# Fitting a helical minibinder to a WXG100 protein

A long, mostly helical surface poses an awkward chemical problem. Its aromatic and aliphatic side chains invite burial, but polar and charged groups lie among them, and a binder has to accommodate both along its whole length. Our example is a WXG100 family type VII secretion target from Streptomyces mirabilis, faced by a minibinder of two helices. Every structure and binding effect here comes from computation, with nothing measured.

Target sequence: MTTPYNLVDTGAMRQAVQSFEVTERKLAAIRANVSGQLGSLTAGWTGEVAQQYQRVMVTWVSQYERIVKDLQNMVLVLNENIAAYERGQATNSEAVASLNRTAAAGPTSI

Starting binder: SDAIKRIEELQKDHKKQVKEAKEKVKKELKKVKEELKAAKGKDKAKVEALKEEEEKLKLLDDILDEQSKAPKLYDNIEKDAKLVAEIQEKANN

Here is the predicted structure of the unmutated complex.
Amino acid sequence: MTTPYNLVDTGAMRQAVQSFEVTERKLAAIRANVSGQLGSLTAGWTGEVAQQYQRVMVTWVSQYERIVKDLQNMVLVLNENIAAYERGQATNSEAVASLNRTAAAGPTSI
Amino acid sequence: SDAIKRIEELQKDHKKQVKEAKEKVKKELKKVKEELKAAKGKDKAKVEALKEEEEKLKLLDDILDEQSKAPKLYDNIEKDAKLVAEIQEKANN
Repeated sequence: MTTPYNLVDTGAMRQAVQSFEVTERKLAAIRANVSGQLGSLTAGWTGEVAQQYQRVMVTWVSQYERIVKDLQNMVLVLNENIAAYERGQATNSEAVASLNRTAAAGPTSI
Repeated sequence: SDAIKRIEELQKDHKKQVKEAKEKVKKELKKVKEELKAAKGKDKAKVEALKEEEEKLKLLDDILDEQSKAPKLYDNIEKDAKLVAEIQEKANN
């Protein structure tokens, strides 16, 4: 018998985690492509204008890596929160089941 | 909630930086194309250097196009994160 506390939709939260993980893989692929293209550009491109854009693009890649790292951290925290909610739901369900067993057996003298 | 707000700020900055970079690349491409027309038939070495510069700028524009895919993915992160926050708030009420 489930309780009203099952209103925490950890299933929907898990779907969001999966969406974050897909997004992380896509972002990592974008970062890898940009990094490879910048490396190729650097290897064959010289001059003041090229060096200026290379420095700008390296900065962009660094910011991109920070965003991917932040996403990874969000996934970790969200998984911890899901686990905490599910532990709380399991504890409440066991407490209700324990109370139901006590009520079906009758009051006890304590 | 603070992590979500930080991602939103980075997303906005990333979109702005990509847009500004693409505008700069477009201006430089226009400049190189004009110099190429002026050098054509007059200075073969300069024409070759300008063609290489044009190809590098086109590659840079392609890199920025690839980079522009990331902000759209950040929108999905924000949307999903807000949904999770709403689920958590309902549980607390």

Each round makes one or more swaps in the template, the best design so far, and is judged against it.

## 1. Position 10

We swap L to V at position 10, in the binder's first helix, and this is predicted to boost binding. Leucine rests on target I67; valine reaches target Q63 as well. Nearby, binder I7 settles against I67 and binder H14 gains a hydrogen bond to target W60. Perhaps the shorter side chain lets the helix sit closer. V10 enters the template.

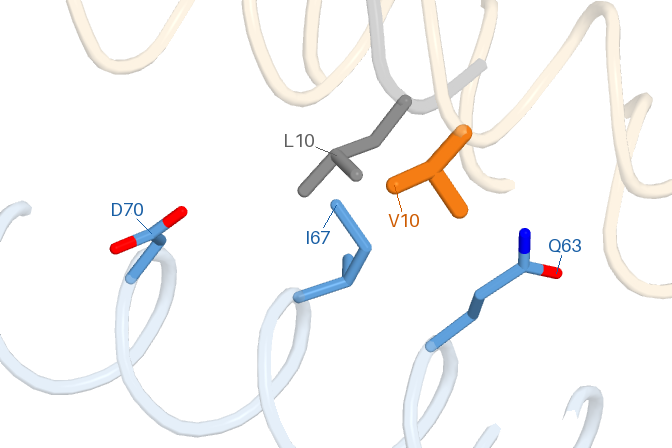
L to V at position 10 beside target Q63, I67 and D70, with the old side chain gray, the new one orange and target residues blue. These views use one predicted model apiece and draw its polar contacts as dashes; the discussion ignores those that don't recur across predictions.

## 2. Position 73

L to I at position 73, in the second helix, is predicted to be very harmful. Leucine lies against target K26 and L27, whereas isoleucine yields no reliable bound structure. Branching next to the backbone may fit poorly here, though we have no contacts to confirm that. Leucine stays.

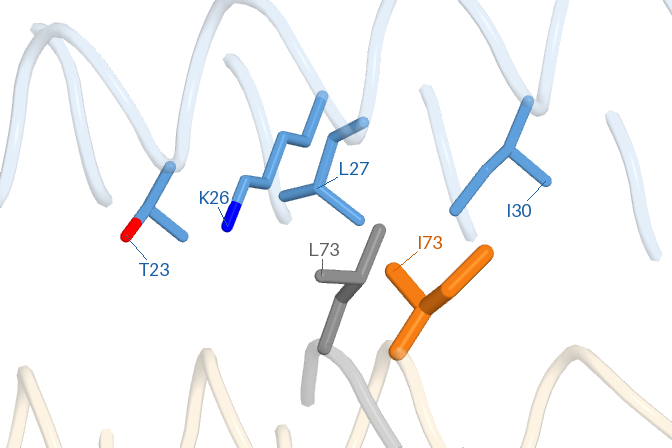
L to I at position 73, with target T23, K26, L27 and I30.

## 3. Position 21

A to M at position 21 is expected to enhance affinity. Alanine makes no lasting contact from this first-helix site, but methionine reaches target Q52 and Y53, plausibly because a long, flexible chain suits an aromatic neighbor. Binder K24 also gains contact with target V49 and a salt bridge to target E48. We carry M21 forward.

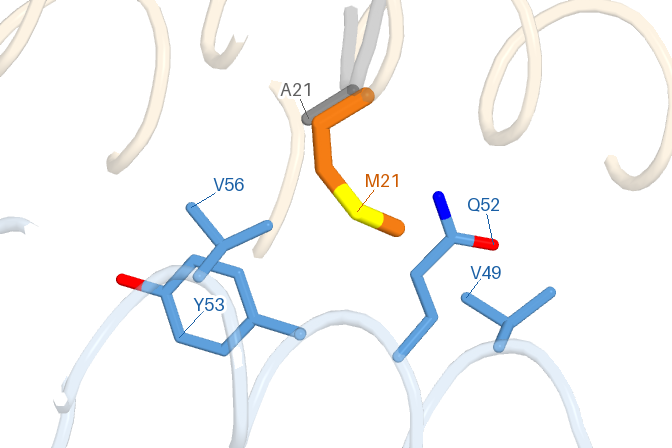
A to M at position 21, with target V49, Q52, Y53 and V56.

## 4. Position 3

Near the binder's N-terminus, A to M at position 3 is predicted to be harmless. Alanine touches target D70, and methionine adds L71 and M74. The extra contact brings no clear benefit, so the template keeps alanine.

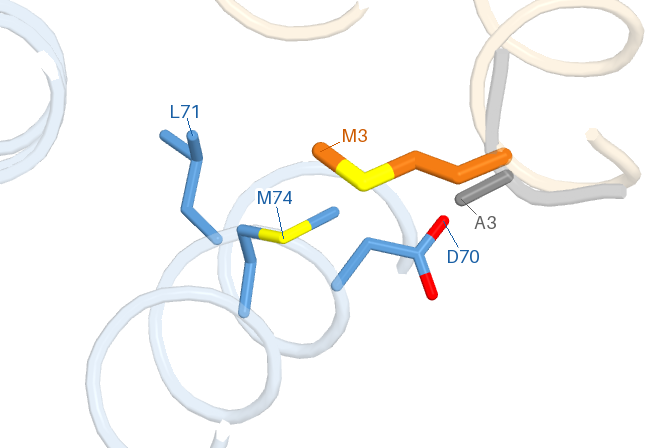
A to M at position 3, with target D70, L71 and M74.

## 5. Position 62

D to G at position 62 leaves predicted binding about the same. Both residues merely graze target Q37 from the second helix, suggesting that this side chain contributes little. The template is unchanged.

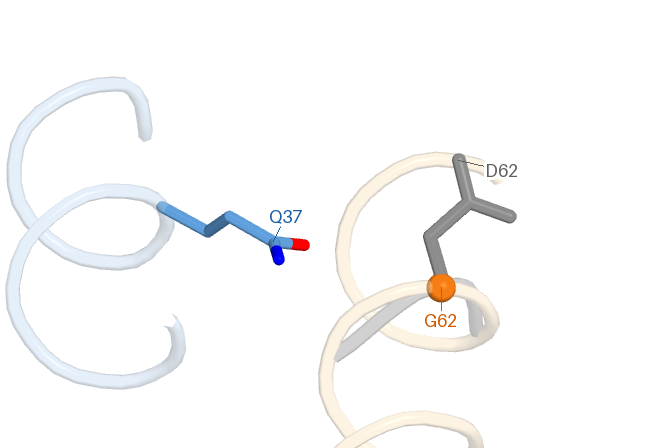
D to G at position 62, with target Q37.

## 6. Position 66

E to D at position 66 is predicted to diminish binding sharply. From the second helix, glutamate lies along target I30, N33 and V34 and hydrogen-bonds to N33. Aspartate keeps the charge but, one carbon shorter, loses the bond and hardly meets these residues. Reach appears to matter, and E66 stays.

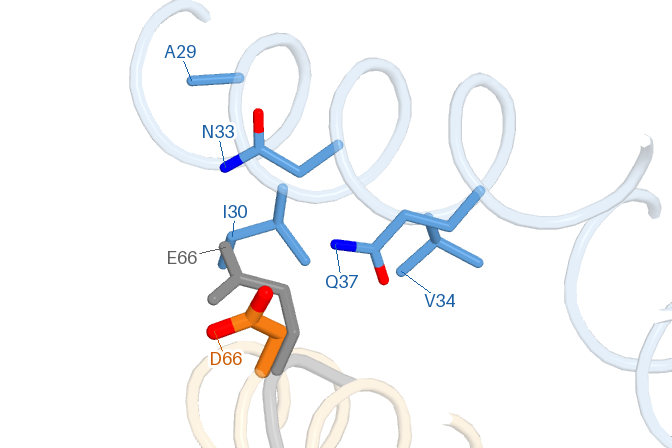
E to D at position 66, with target A29, I30, N33, V34 and Q37.

## 7. Positions 7, 66 and 73

Together, I to T at position 7, E to L at position 66 and L to T at position 73 are far inferior by the score. Binder T7 lets go of target I67. Binder L66 touches target N33 and V34 but cannot offer the hydrogen bond, and binder T73 loses target K26. Any of these losses could matter, and we keep none of the swaps.

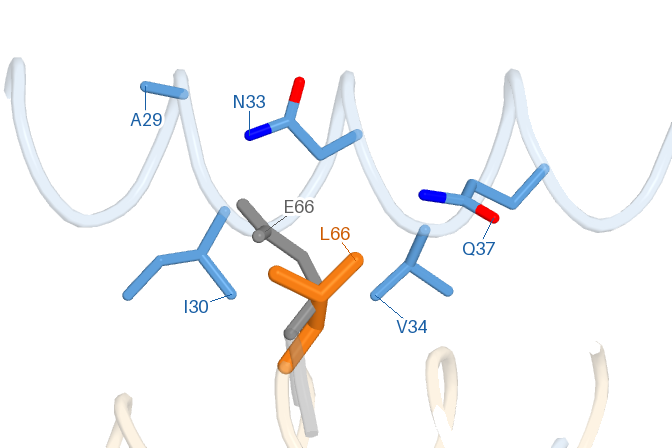
E to L at position 66, with target A29, I30, N33, V34 and Q37.

## 8. Positions 14, 66 and 74

Next come H to N at position 14, E to S at position 66 and Y to H at position 74, jointly expected to reduce affinity. Asparagine still touches target W60, without histidine's hydrogen bond. Serine scarcely reaches glutamate's partners, and the smaller ring at 74 trades target L27 and I67 for Y64. The blame cannot be divided, and the template stands.

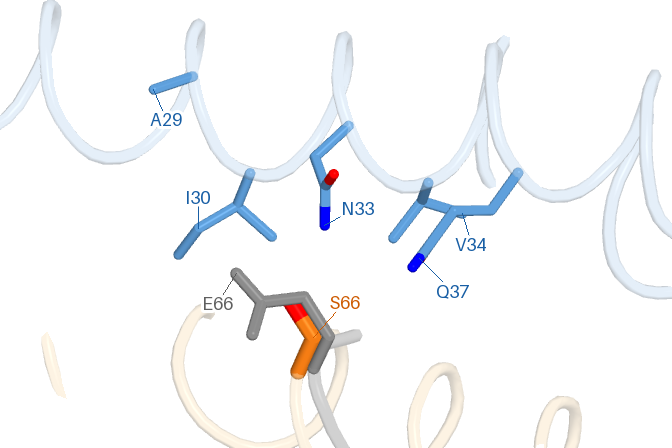
E to S at position 66, with target A29, I30, N33, V34 and Q37.

## 9. Positions 24, 84 and 91

Combining K to F at position 24, V to A at position 84 and A to D at position 91 is predicted to be harmless. Phenylalanine covers target E48, V49 and Q52 as lysine does, minus the salt bridge and hydrogen bond. Binder A84 retains target L78, while binder D91 leaves target Y85. These sites seem tolerant, although effects could cancel. Nothing is adopted.

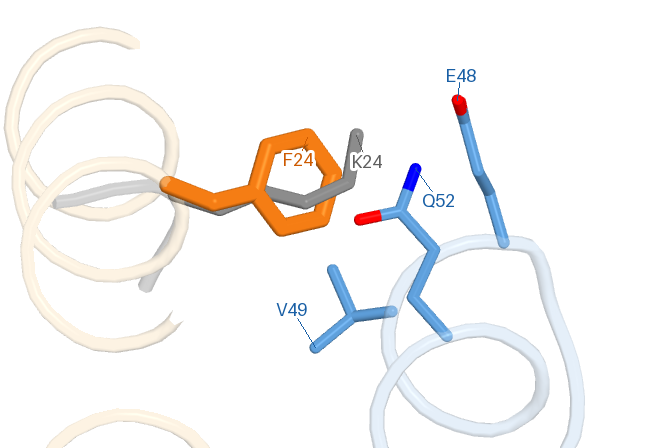
K to F at position 24, with target E48, V49 and Q52.

## 10. Position 6

With R to K at position 6, the design is about level by the score. Arginine leans on target R66 and forms a salt bridge with target D70. Lysine loses that bridge and sits near R66's positive charge, so the contacts do not explain the tie. Arginine remains.

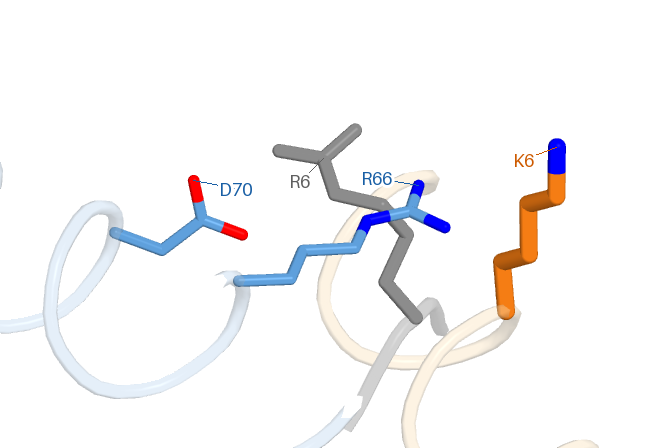
R to K at position 6, with target R66 and D70.

## 11. Position 87

I to M at position 87, late in the second helix, has little predicted effect. Methionine keeps isoleucine's contact with target M13 and adds A12, while binder Q88 loses M13. This looks like an even trade, and we keep isoleucine.

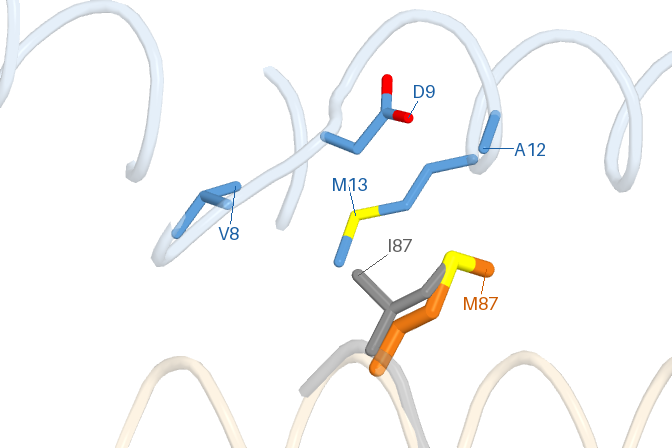
I to M at position 87, with target V8, D9, A12 and M13.

## 12. Position 56

K to P at position 56 is also predicted to be harmless. Lysine contacts target L41 and W45 and hydrogen-bonds to T42; proline retains only W45. Proline usually strains a helix, and the contacts give no reason for this tolerance. Lysine stays.

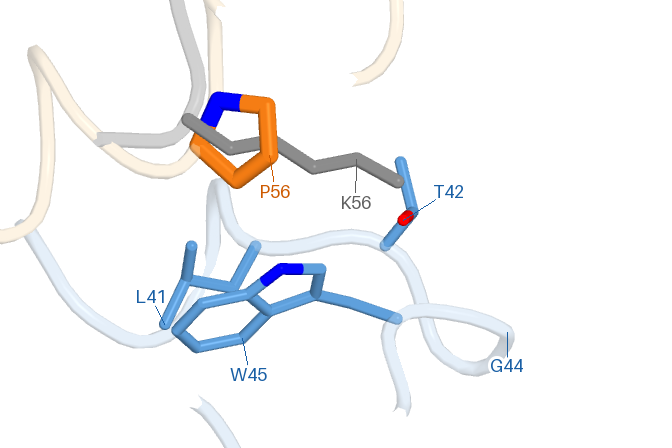
K to P at position 56, with target L41, T42, G44 and W45.

## 13. Positions 66, 67 and 81

E to A at position 66, Q to M at position 67 and A to S at position 81 are together predicted to diminish binding. Alanine gives up the hydrogen bond to target N33. Methionine keeps target V34 and W60 and adds M57, but loses glutamine's hydrogen bond to target Y53. Position 81 remains marginal. The missing polar bonds are a plausible cause, and we discard the set.

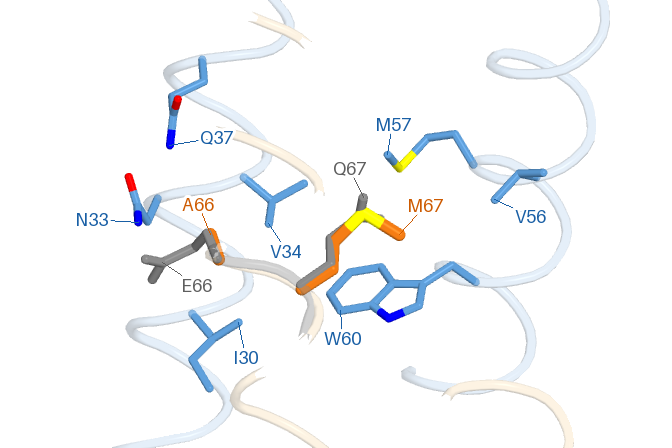
Q to M at position 67 and E to A at position 66, with target I30, N33, V34, Q37, V56, M57 and W60.

## 14. Positions 10, 21 and 62

V to L at position 10, M to L at position 21 and D to N at position 62 give a design that is inferior by the score. Both leucines keep their predecessors' partners, and asparagine drifts from target Q37. Binder H14 loses its hydrogen bond to target W60, echoing round 1 in reverse, though no single swap is isolated. The template holds.

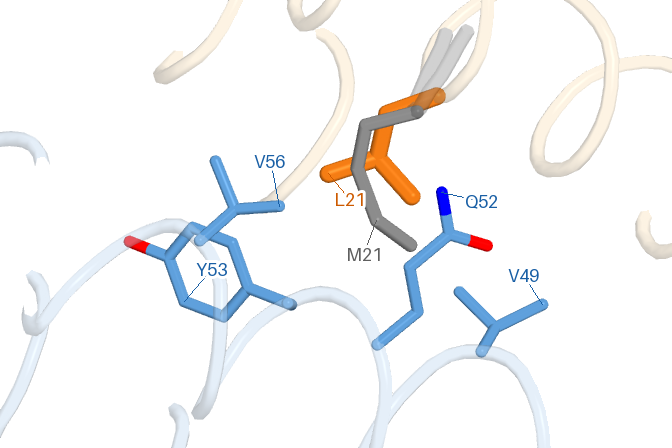
M to L at position 21, with target V49, Q52, Y53 and V56.

## 15. Positions 64, 66 and 67

L to V at position 64, E to Q at position 66 and Q to F at position 67 are expected to reduce affinity greatly. Valine loses target Y53, and the new glutamine bonds to target Q37 instead of N33. Phenylalanine spreads across target I30, V34, M57, W60 and Y64 but cannot hydrogen-bond to Y53. Broader hydrophobic contact does not rescue this combination, which we drop.

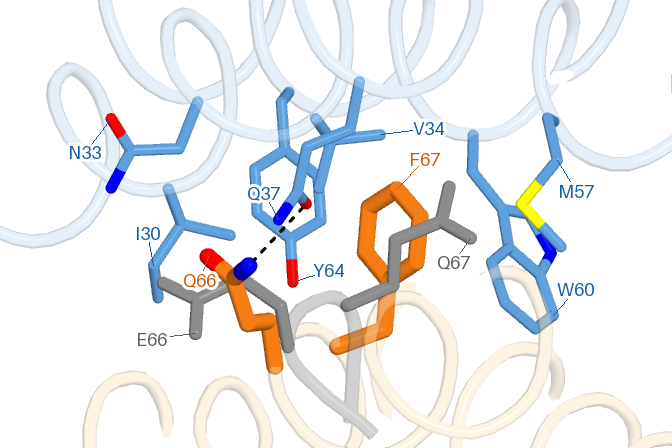
Q to F at position 67 and E to Q at position 66, with target I30, N33, V34, Q37, M57, W60 and Y64.

## 16. Positions 17, 60 and 84

Q to M at position 17, L to A at position 60 and V to A at position 84 are jointly predicted to be helpful. Glutamine touches target T59, whereas methionine lies on the more hydrophobic V56 and W60. Binder A60 keeps target W45 and Y53 and adds L41, and binder A84 still meets target L78.

Binder K56 gains hydrogen bonds to the target backbone at L41 and A43, while binder K24 loses its salt bridge. Smaller side chains may allow a closer approach, but the credit belongs to the set. All three swaps enter the template.

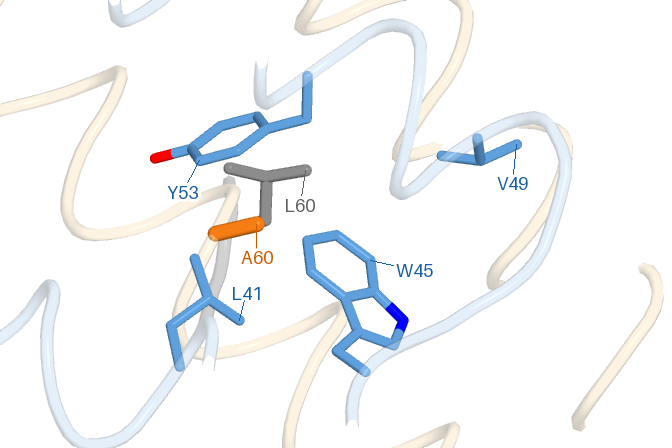
L to A at position 60, with target L41, W45, V49 and Y53.

## 17. Positions 3, 64 and 70

A to R at position 3, L to R at position 64 and A to G at position 70 are predicted to be very harmful in combination. Binder R3 moves from target D70 to M74, binder R64 abandons target Y53, and glycine, like alanine, only skims the target. A charge at a hydrophobic site and a helix loosened by glycine are both possible causes. We keep the template.

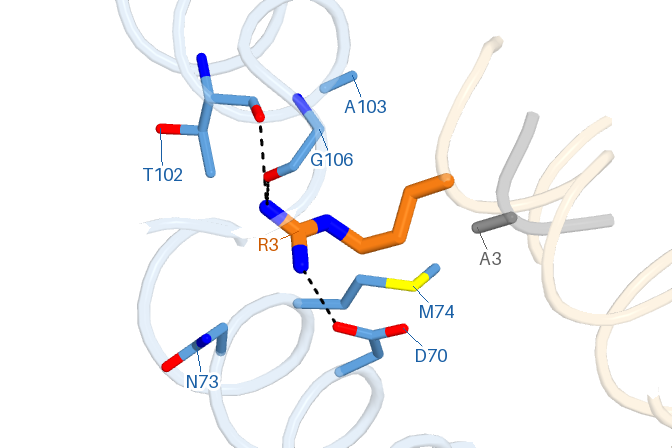
A to R at position 3, with target D70, N73, M74, T102, A103 and G106.

## The resulting design

The best design comes from round 16 and carries V10, M17, M21, A60 and A84. It is far superior to the start by the score, and its interface is predicted with confidence.

Final binder: SDAIKRIEEVQKDHKKMVKEMKEKVKKELKKVKEELKAAKGKDKAKVEALKEEEEKLKLADDILDEQSKAPKLYDNIEKDAKLAAEIQEKANN

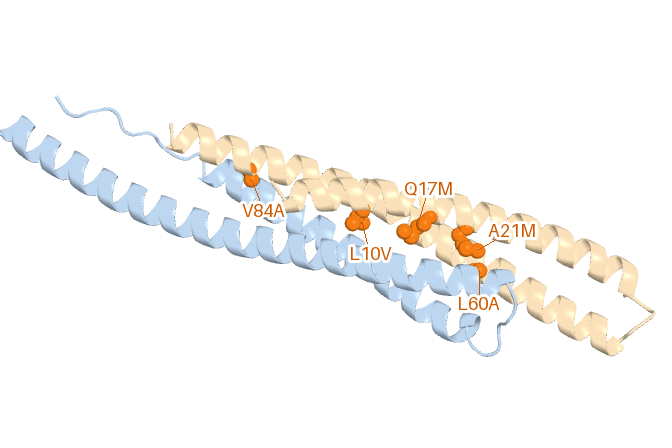
The final complex, with the target pale blue, the binder pale orange and side chains that differ from the start as orange spheres.

## What this target wants

On the binder's first helix, the predictions favor a compact valine at 10, with H14 hydrogen-bonding to target W60. They also favor methionines at 17 and 21 over the target's Q52, Y53, V56 and W60, although M17 is only tested in company.

On the second helix, they favor a glutamate at 66 long enough to reach target N33, and leucine at 73 against target T23, K26 and L27. Every design that alters either position fares worse. With less direct evidence, they favor a small residue at 60 beside target L41 and W45, leucine at 64 on target Y53, and glutamine at 67. Binder I63, Y74 and I77 extend the hydrophobic stripe.

The predictions argue against shortening 66, branching near the backbone at 73, and adding bulk merely for more contact, which brings no clear gain at 3 or 87.